Designing a minibinder against a nuclear transport factor 2 family protein

The target is a nuclear transport factor 2 family protein from Actinomycetes.

Target sequence: MTTRDEIESFLDEYQAALSAYDAERSASLWGMPGTILSDAFAGALHSRAELAQGLSQAYPFYQQLGLARVDHTLLEHVDLTASIVRVHVRWHFYDDADDLLTDGDYEYLLRRDDDGLHAYVAVAIDEMEKLTKLAAEKGIQLPGT

Starting binder: SEIEKEIEKLEKKLEKALEVWEEFKEFIKENPRAAASIEPFVDSGFASLLIRLIEKIEELEKQ

In silico complex, binder last:
Amino acid sequence: MTTRDEIESFLDEYQAALSAYDAERSASLWGMPGTILSDAFAGALHSRAELAQGLSQAYPFYQQLGLARVDHTLLEHVDLTASIVRVHVRWHFYDDADDLLTDGDYEYLLRRDDDGLHAYVAVAIDEMEKLTKLAAEKGIQLPGT
Amino acid sequence: SEIEKEIEKLEKKLEKALEVWEEFKEFIKENPRAAASIEPFVDSGFASLLIRLIEKIEELEKQ
Repeated sequence: MTTRDEIESFLDEYQAALSAYDAERSASLWGMPGTILSDAFAGALHSRAELAQGLSQAYPFYQQLGLARVDHTLLEHVDLTASIVRVHVRWHFYDDADDLLTDGDYEYLLRRDDDGLHAYVAVAIDEMEKLTKLAAEKGIQLPGT
Repeated sequence: SEIEKEIEKLEKKLEKALEVWEEFKEFIKENPRAAASIEPFVDSGFASLLIRLIEKIEELEKQ
């Protein structure tokens, strides 16, 4: 079974990689093949190199918003098997004034491999429906619409 | 007033966030295979950011 301490150690590494914009380190926390899901998306990850490249290309967009630090809260974990655990994580994103920019909930399936825990599935528990409704009420044009 | 200045500050942040998100969506169009795996992460973050900004502006406008 996977302990809370093992999960927190994994999330501490992920948090550090995200805070440093370290795409290679972030990608090293994933196993392959990986899956990313949201209501709008079902995507596959076939290599850590492709994931690292995507992350390194995405980070400048967050940098333009002033993202300086990431931390997390582990809200729940449930063992599914001896080596697979489902975790519910809230990521917190702060600017350089230490004000909260945004946060977001994700569910992960973590699997214990020979060299430690890796993420194989992420589910973005996003607020896109709420945003779509709110933007319509305010007359705000969202990207891609 | 102090409230009006704060609203203006938040409106500029909202405008900037929309601009950056649009740039990301254009990047995805140009790089669909390499970027598709990250789009849910980025979209989720921007969605939450925009909601926070819009709701804070609404809250201040009621004062």

All structures and binding outcomes here are computed predictions, with no experimental test behind them.

Round 1. Q: Binder E23 rests on target F61, L49 makes a backbone hydrogen bond to target T102, and I54 lies against target L134, K138 and I140. What do E23→N, L49→F and I54→D do?

A: The modelled interaction gets weaker, so the starting design remains the incumbent, the best so far and the basis for the next round. F49 reaches target L65, L101 and T102, while N23 only grazes target F61. D54 forms a salt bridge with target K138 but loses I140 and sits near the like-charged E137. Putting charge in this partly hydrophobic patch may be costly.

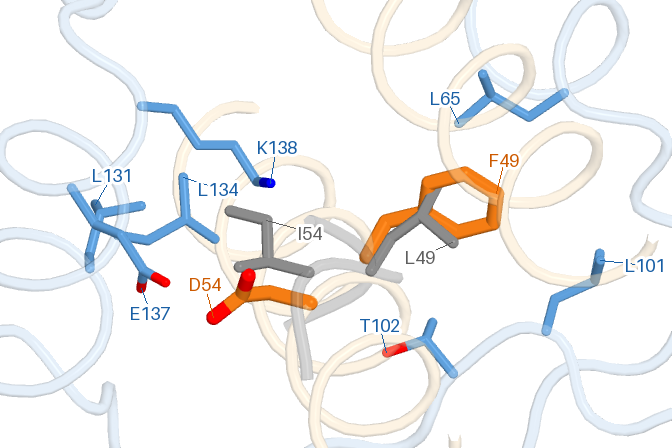
I54→D and L49→F near target L65, T102, L134, E137 and K138, with old side chains gray, new ones orange and target residues blue. The close-ups each come from a single predicted structure, whose polar contacts are dashed; a bond that most other predictions lack is treated as absent in the text.

Round 2. Q: Binder V20 touches target F61, Q64 and L65, R52 touches target L100, and binder E39 has no stable partner. How do V20→L, E39→Y and R52→H fare?

A: They weaken the modelled interaction. Y39 finds target F41 and H52 moves to target T102, but L20 and its binder neighbor E23 both lose target F61. The longer leucine may fit that surface less well.

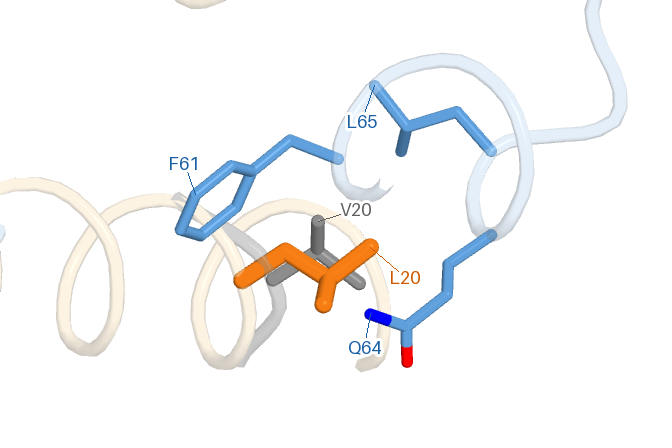
V20→L beside target F61, Q64 and L65.

Round 3. Q: What follows from F24→L and A47→R, where binder F24 leans on target F61 and A47 on target M128 and L131?

A: The modelled interaction becomes much weaker. L24 retains target F61, and R47 keeps both partners while adding a salt bridge to target D126. However, binder W21 loses target M128, suggesting that arginine crowds a space suited to alanine. The smaller ring-free L24 could also contribute.

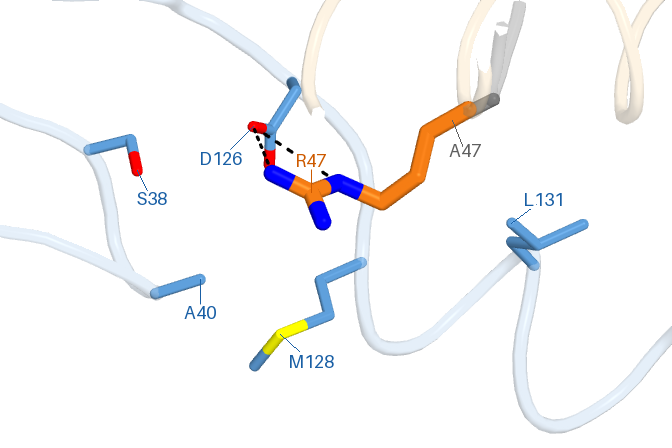
A47→R among target D126, M128 and L131.

Round 4. Q: Binder F41 contacts target I36, Y106 and A122, with backbone hydrogen bonds to target Y62 and Y106. Binder E58 forms a salt bridge with target K138. What about F41→Y and E58→Y?

A: The result is a weaker modelled interaction. Y41 preserves the packing but drops the bond to target Y106, and Y58 touches target K138 without pairing charges. The added hydroxyl at 41 may be awkward to accommodate, though neither change is isolated.

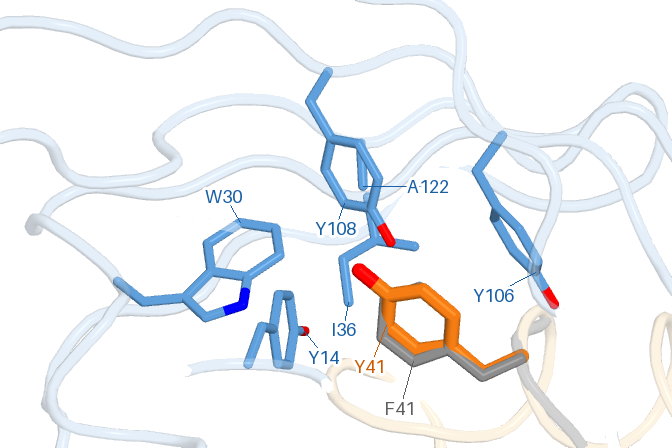
Binder F41→Y near target I36, Y106 and A122.

Round 5. Q: Binder F24 sits on target F61, and binder F41 on target I36, Y106 and A122. Do F24→W and F41→M make a difference?

A: The modelled interaction stays about the same, and the incumbent stands. W24 adds target A58, while M41 holds target I36 and Y106 but gives up A122 and the bond to Y62. Position 41 may not need an aromatic ring.

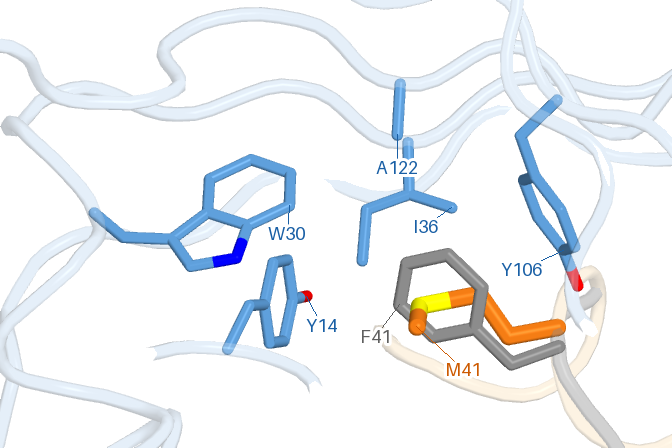
Binder F41→M beside target I36, Y106 and A122.

Round 6. Q: Binder L14 just brushes target I140, and L50 rests against target L131. What happens with L14→M and L50→F?

A: The modelled interaction weakens. F50 still meets target L131, but M14 has no lasting contact and binder L18 loses target I140. The bulkier ring might disturb how the binder's helices sit against this region.

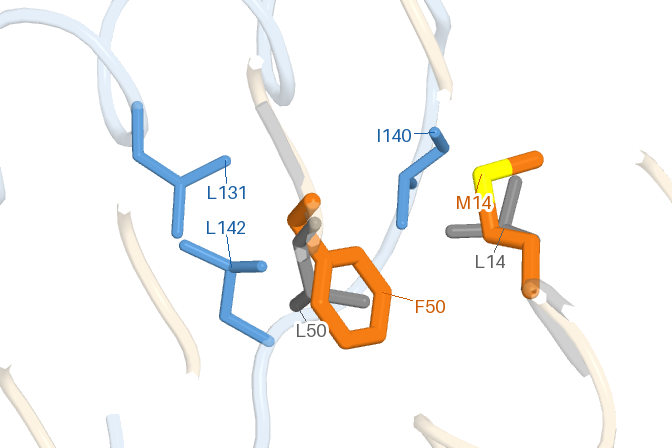
L50→F and L14→M with target L131, I140 and L142.

Round 7. Q: Binder A36 grazes target F41, A47 touches target M128 and L131, and L50 also meets target L131. How do A36→M, A47→W and L50→F turn out?

A: A much weaker modelled interaction results. M36 reaches target L45 and W47 adds target L142, but F50 leaves target L131, and binder W21 loses target M128 and L131. As in round 3, bulk at 47 plausibly displaces neighboring contacts.

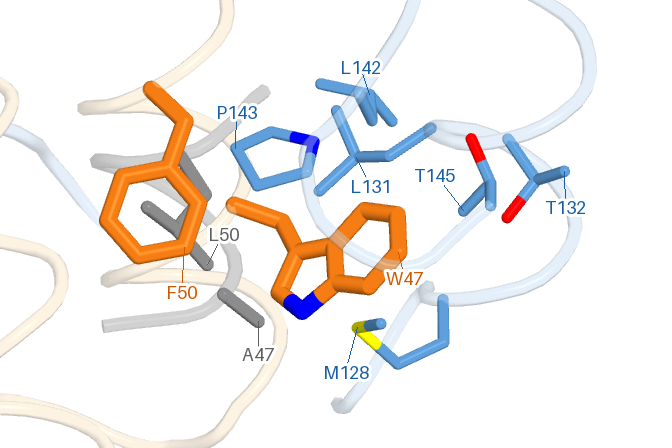
A47→W and L50→F near target M128, L131 and L142.

Round 8. Q: Binder W21 covers target M128, L131 and P143, P40 touches target I36 and F41, and binder E39 lacks a regular partner. What comes of W21→V, E39→L and P40→I?

A: The modelled interaction gets far weaker. L39 meets target F41, and I40 reaches target W30, I36, L45 and L51, but V21 keeps only target P143. Binder L18, E23 and I38 also lose contacts, so the new packing may come at the expense of the wider fit.

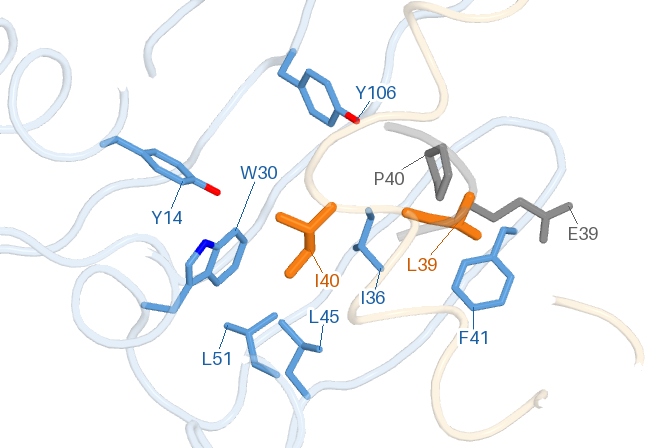
P40→I and E39→L near target W30, I36, F41 and L45, with the old binder laid onto the new pose.

Round 9. Q: Binder S37 touches target L45, S44 skims target Y106, A124 and D126, and binder L49 has its backbone bond to target T102. What is the effect of S37→P, S44→V and L49→D?

A: They make the modelled interaction much weaker. The binder cannot be placed reliably, so contacts offer no explanation. On chemical grounds, proline could distort the second helix, and aspartate may suit the nearby target leucines poorly.

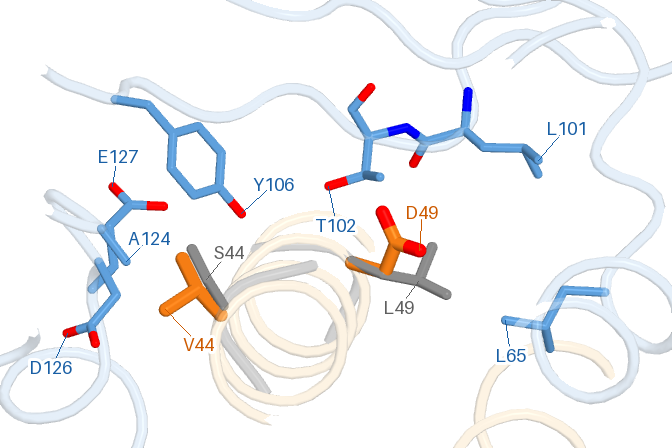
S44→V and L49→D near target L65, L101, Y106 and D126, with the variant laid onto the earlier design's pose.

Round 10. Q: Binder K16 lightly touches target Q64 and L65, while L50 lies on target L131. What do K16→R and L50→I bring?

A: The modelled interaction is essentially unchanged, and neither change is kept. R16 hydrogen-bonds to target Q64 and I50 maintains target L131. Both preserve the side chain's character, which probably explains the tolerance.

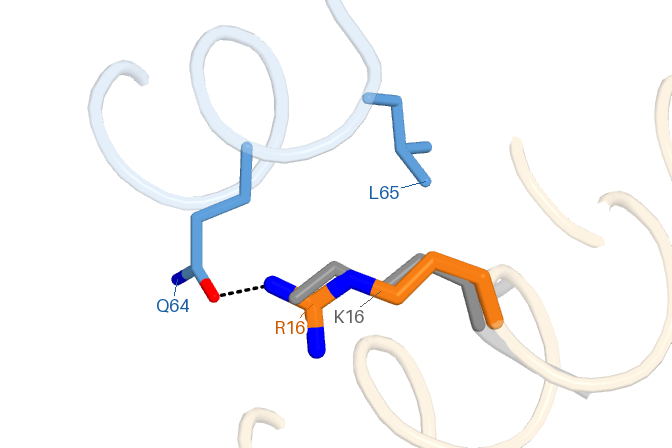
K16→R beside target Q64 and L65.

Round 11. Q: Binder F27 contacts target Q57 and F61, P40 contacts target I36 and F41, and binder F41 contacts target I36, Y106 and A122. How do F27→W, P40→A and F41→P compare?

A: The modelled interaction holds roughly level, leaving the incumbent in place. W27 keeps both partners, A40 retains only target F41, and P41 only target I36. The original packing and backbone bonds at binder position 41 seem dispensable, unless the other changes compensate.

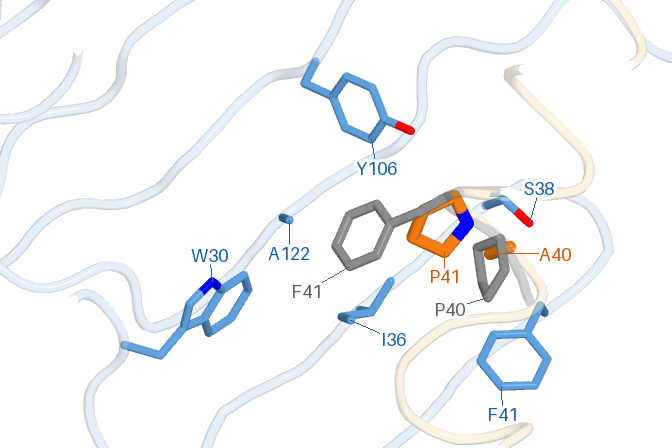
Binder F41→P and P40→A near target I36, F41 and Y106.

Round 12. Q: Binder W21 spans target M128, L131 and P143, and binder I38 nestles against target G54, L55 and A58. What happens after W21→F and I38→S?

A: The modelled interaction gets weaker. F21 holds only target P143, and binder S38 scarcely reaches target G54 and A58. A small polar serine probably cannot replace isoleucine's packing on this target helix, although the two changes are not separated.

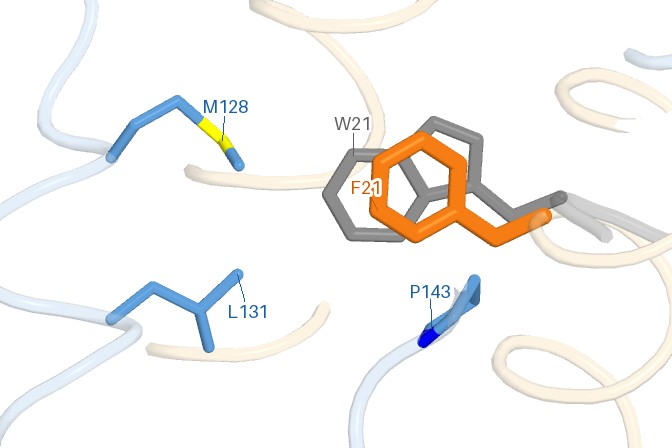
W21→F with target M128, L131 and P143.

Round 13. Q: Binder P40 rests on target I36 and F41, while binder G45 makes a backbone hydrogen bond to target T102. Where do P40→A and G45→F lead?

A: The modelled interaction gets stronger, and this design becomes the incumbent. A40 makes only glancing contacts, but F45 fits against target Y62, L65, F93 and T102. The ring likely fills a largely hydrophobic pocket that glycine leaves empty, though a contribution from A40 cannot be excluded.

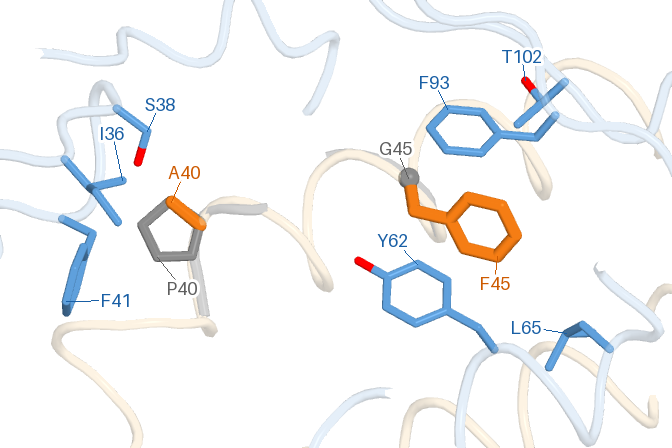
P40→A and G45→F among target I36, F41, Y62, L65, F93 and T102.

Round 14. Q: Binder K16 grazes target Q64, W21 covers target M128, L131 and P143, and binder F45 meets target Y62, L65, F93 and T102. What about K16→H, W21→M and F45→Y?

A: The modelled interaction weakens sharply. The pose shifts, and although H16 bonds to the backbone of target Q64, M21 has no stable contact. Y45 trades target Y62 and F93 for L101. Both losing the ring at 21 and adding a hydroxyl in the pocket are plausible causes.

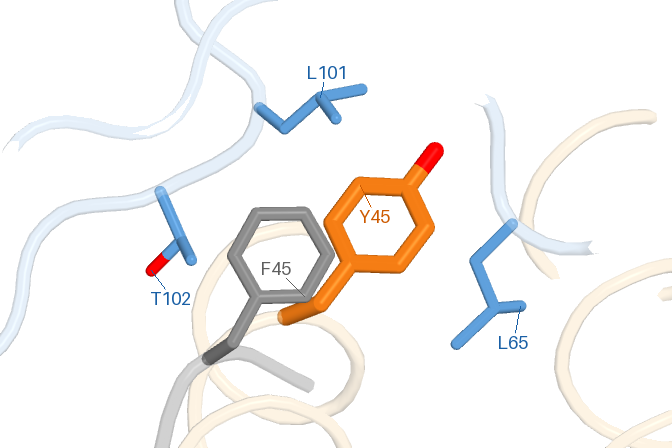
F45→Y near target L65, L101 and T102, with the old binder laid onto the new pose.

Round 15. Q: Binder W21 touches target M128, L131 and P143, binder F41 touches target I36, Y106 and A122, and binder L50 touches target L131. How do W21→F, F41→D and L50→I fare?

A: Together they strengthen the modelled interaction, and all three enter the incumbent. F21 holds target M128 and P143, I50 keeps target L131, and D41 hydrogen-bonds to target Y106. Since F21 and I50 bring no gain in earlier combinations, aspartate pairing with the tyrosine hydroxyl is the likeliest reason, though it is not tested alone.

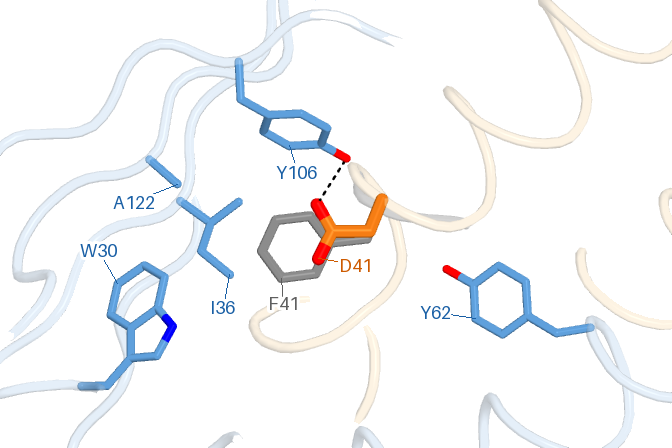
Binder F41→D near target I36, Y62 and Y106.

Round 16. Q: Binder E39 brushes target F41, S48 hydrogen-bonds to target T102 and the D103 backbone, and binder E58 pairs with target K138. What do E39→Q, S48→T and E58→N do?

A: They leave the modelled interaction about as strong, so the incumbent stays. Q39 rests on target F41, T48 preserves serine's bonds, and N58 hydrogen-bonds to target K138. Binder E61 picks up a salt bridge to that lysine, perhaps offsetting the one lost.

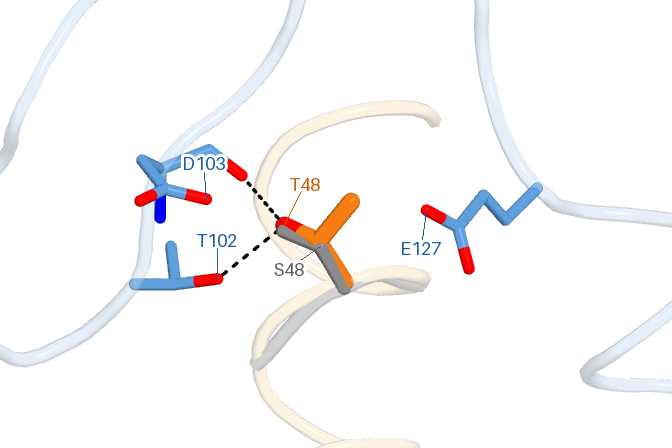
S48→T beside target T102, D103 and E127.

Round 17. Q: Binder E22 lies on target P143, F27 on target Q57 and F61, and binder A36 on target G43. What results from E22→D, F27→M and A36→R?

A: The modelled interaction comes out weaker. D22 retains target P143, but M27 loses target Q57, R36 finds no steady partner, and binder F46 loses target F61. Thinner packing around the target helix, or a poor fit for the long arginine, may be responsible.

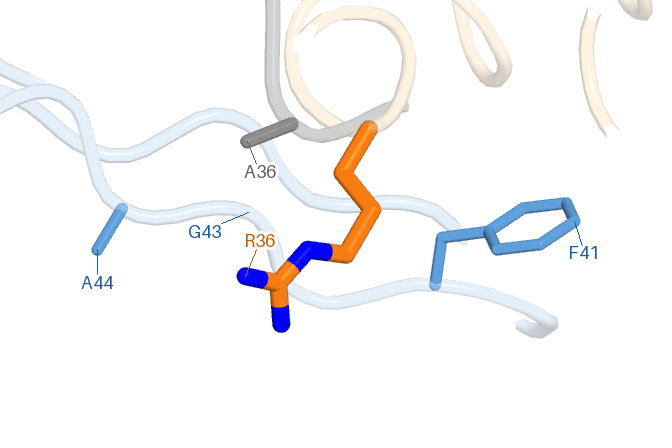
A36→R near target F41, G43 and A44.

The best design is the incumbent from round 15, carrying W21→F, P40→A, F41→D, G45→F and L50→I. Its modelled interaction is much stronger than the starting design's, and its interface is confidently predicted.

Final binder: SEIEKEIEKLEKKLEKALEVFEEFKEFIKENPRAAASIEADVDSFFASLIIRLIEKIEELEKQ

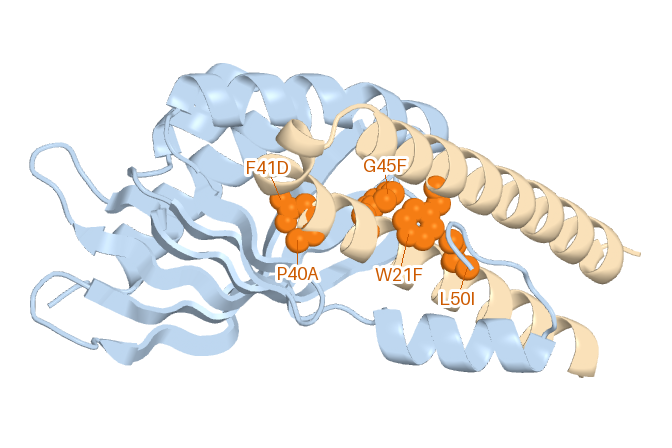
The final complex, with the target pale blue, the binder pale orange and side chains that differ from the start as orange spheres.

The predictions favor a broad hydrophobic interface with a few well-placed polar groups, although grouped changes make each position's preference an inference. On the binder's second helix, they favor phenylalanine at 45 against target Y62, L65 and F93, aspartate at 41 beside target Y106, and serine or threonine at 48 for target T102 and D103. Aliphatic side chains at binder positions 38, 50, 51 and 54 supply further packing, while 36, 40 and 47 stay small. On the first helix, they favor valine at 20 and aromatic rings at 24 and 27 around target F61, plus a ring at 21 against target M128 and P143.

The predictions argue against bulk at binder position 47, phenylalanine at 50, non-aromatic residues at 21, tyrosine at 41 or 45, and polar replacements at 38, 49 or 54. A new contact or salt bridge appears to be worth little when it unsettles the packing around it.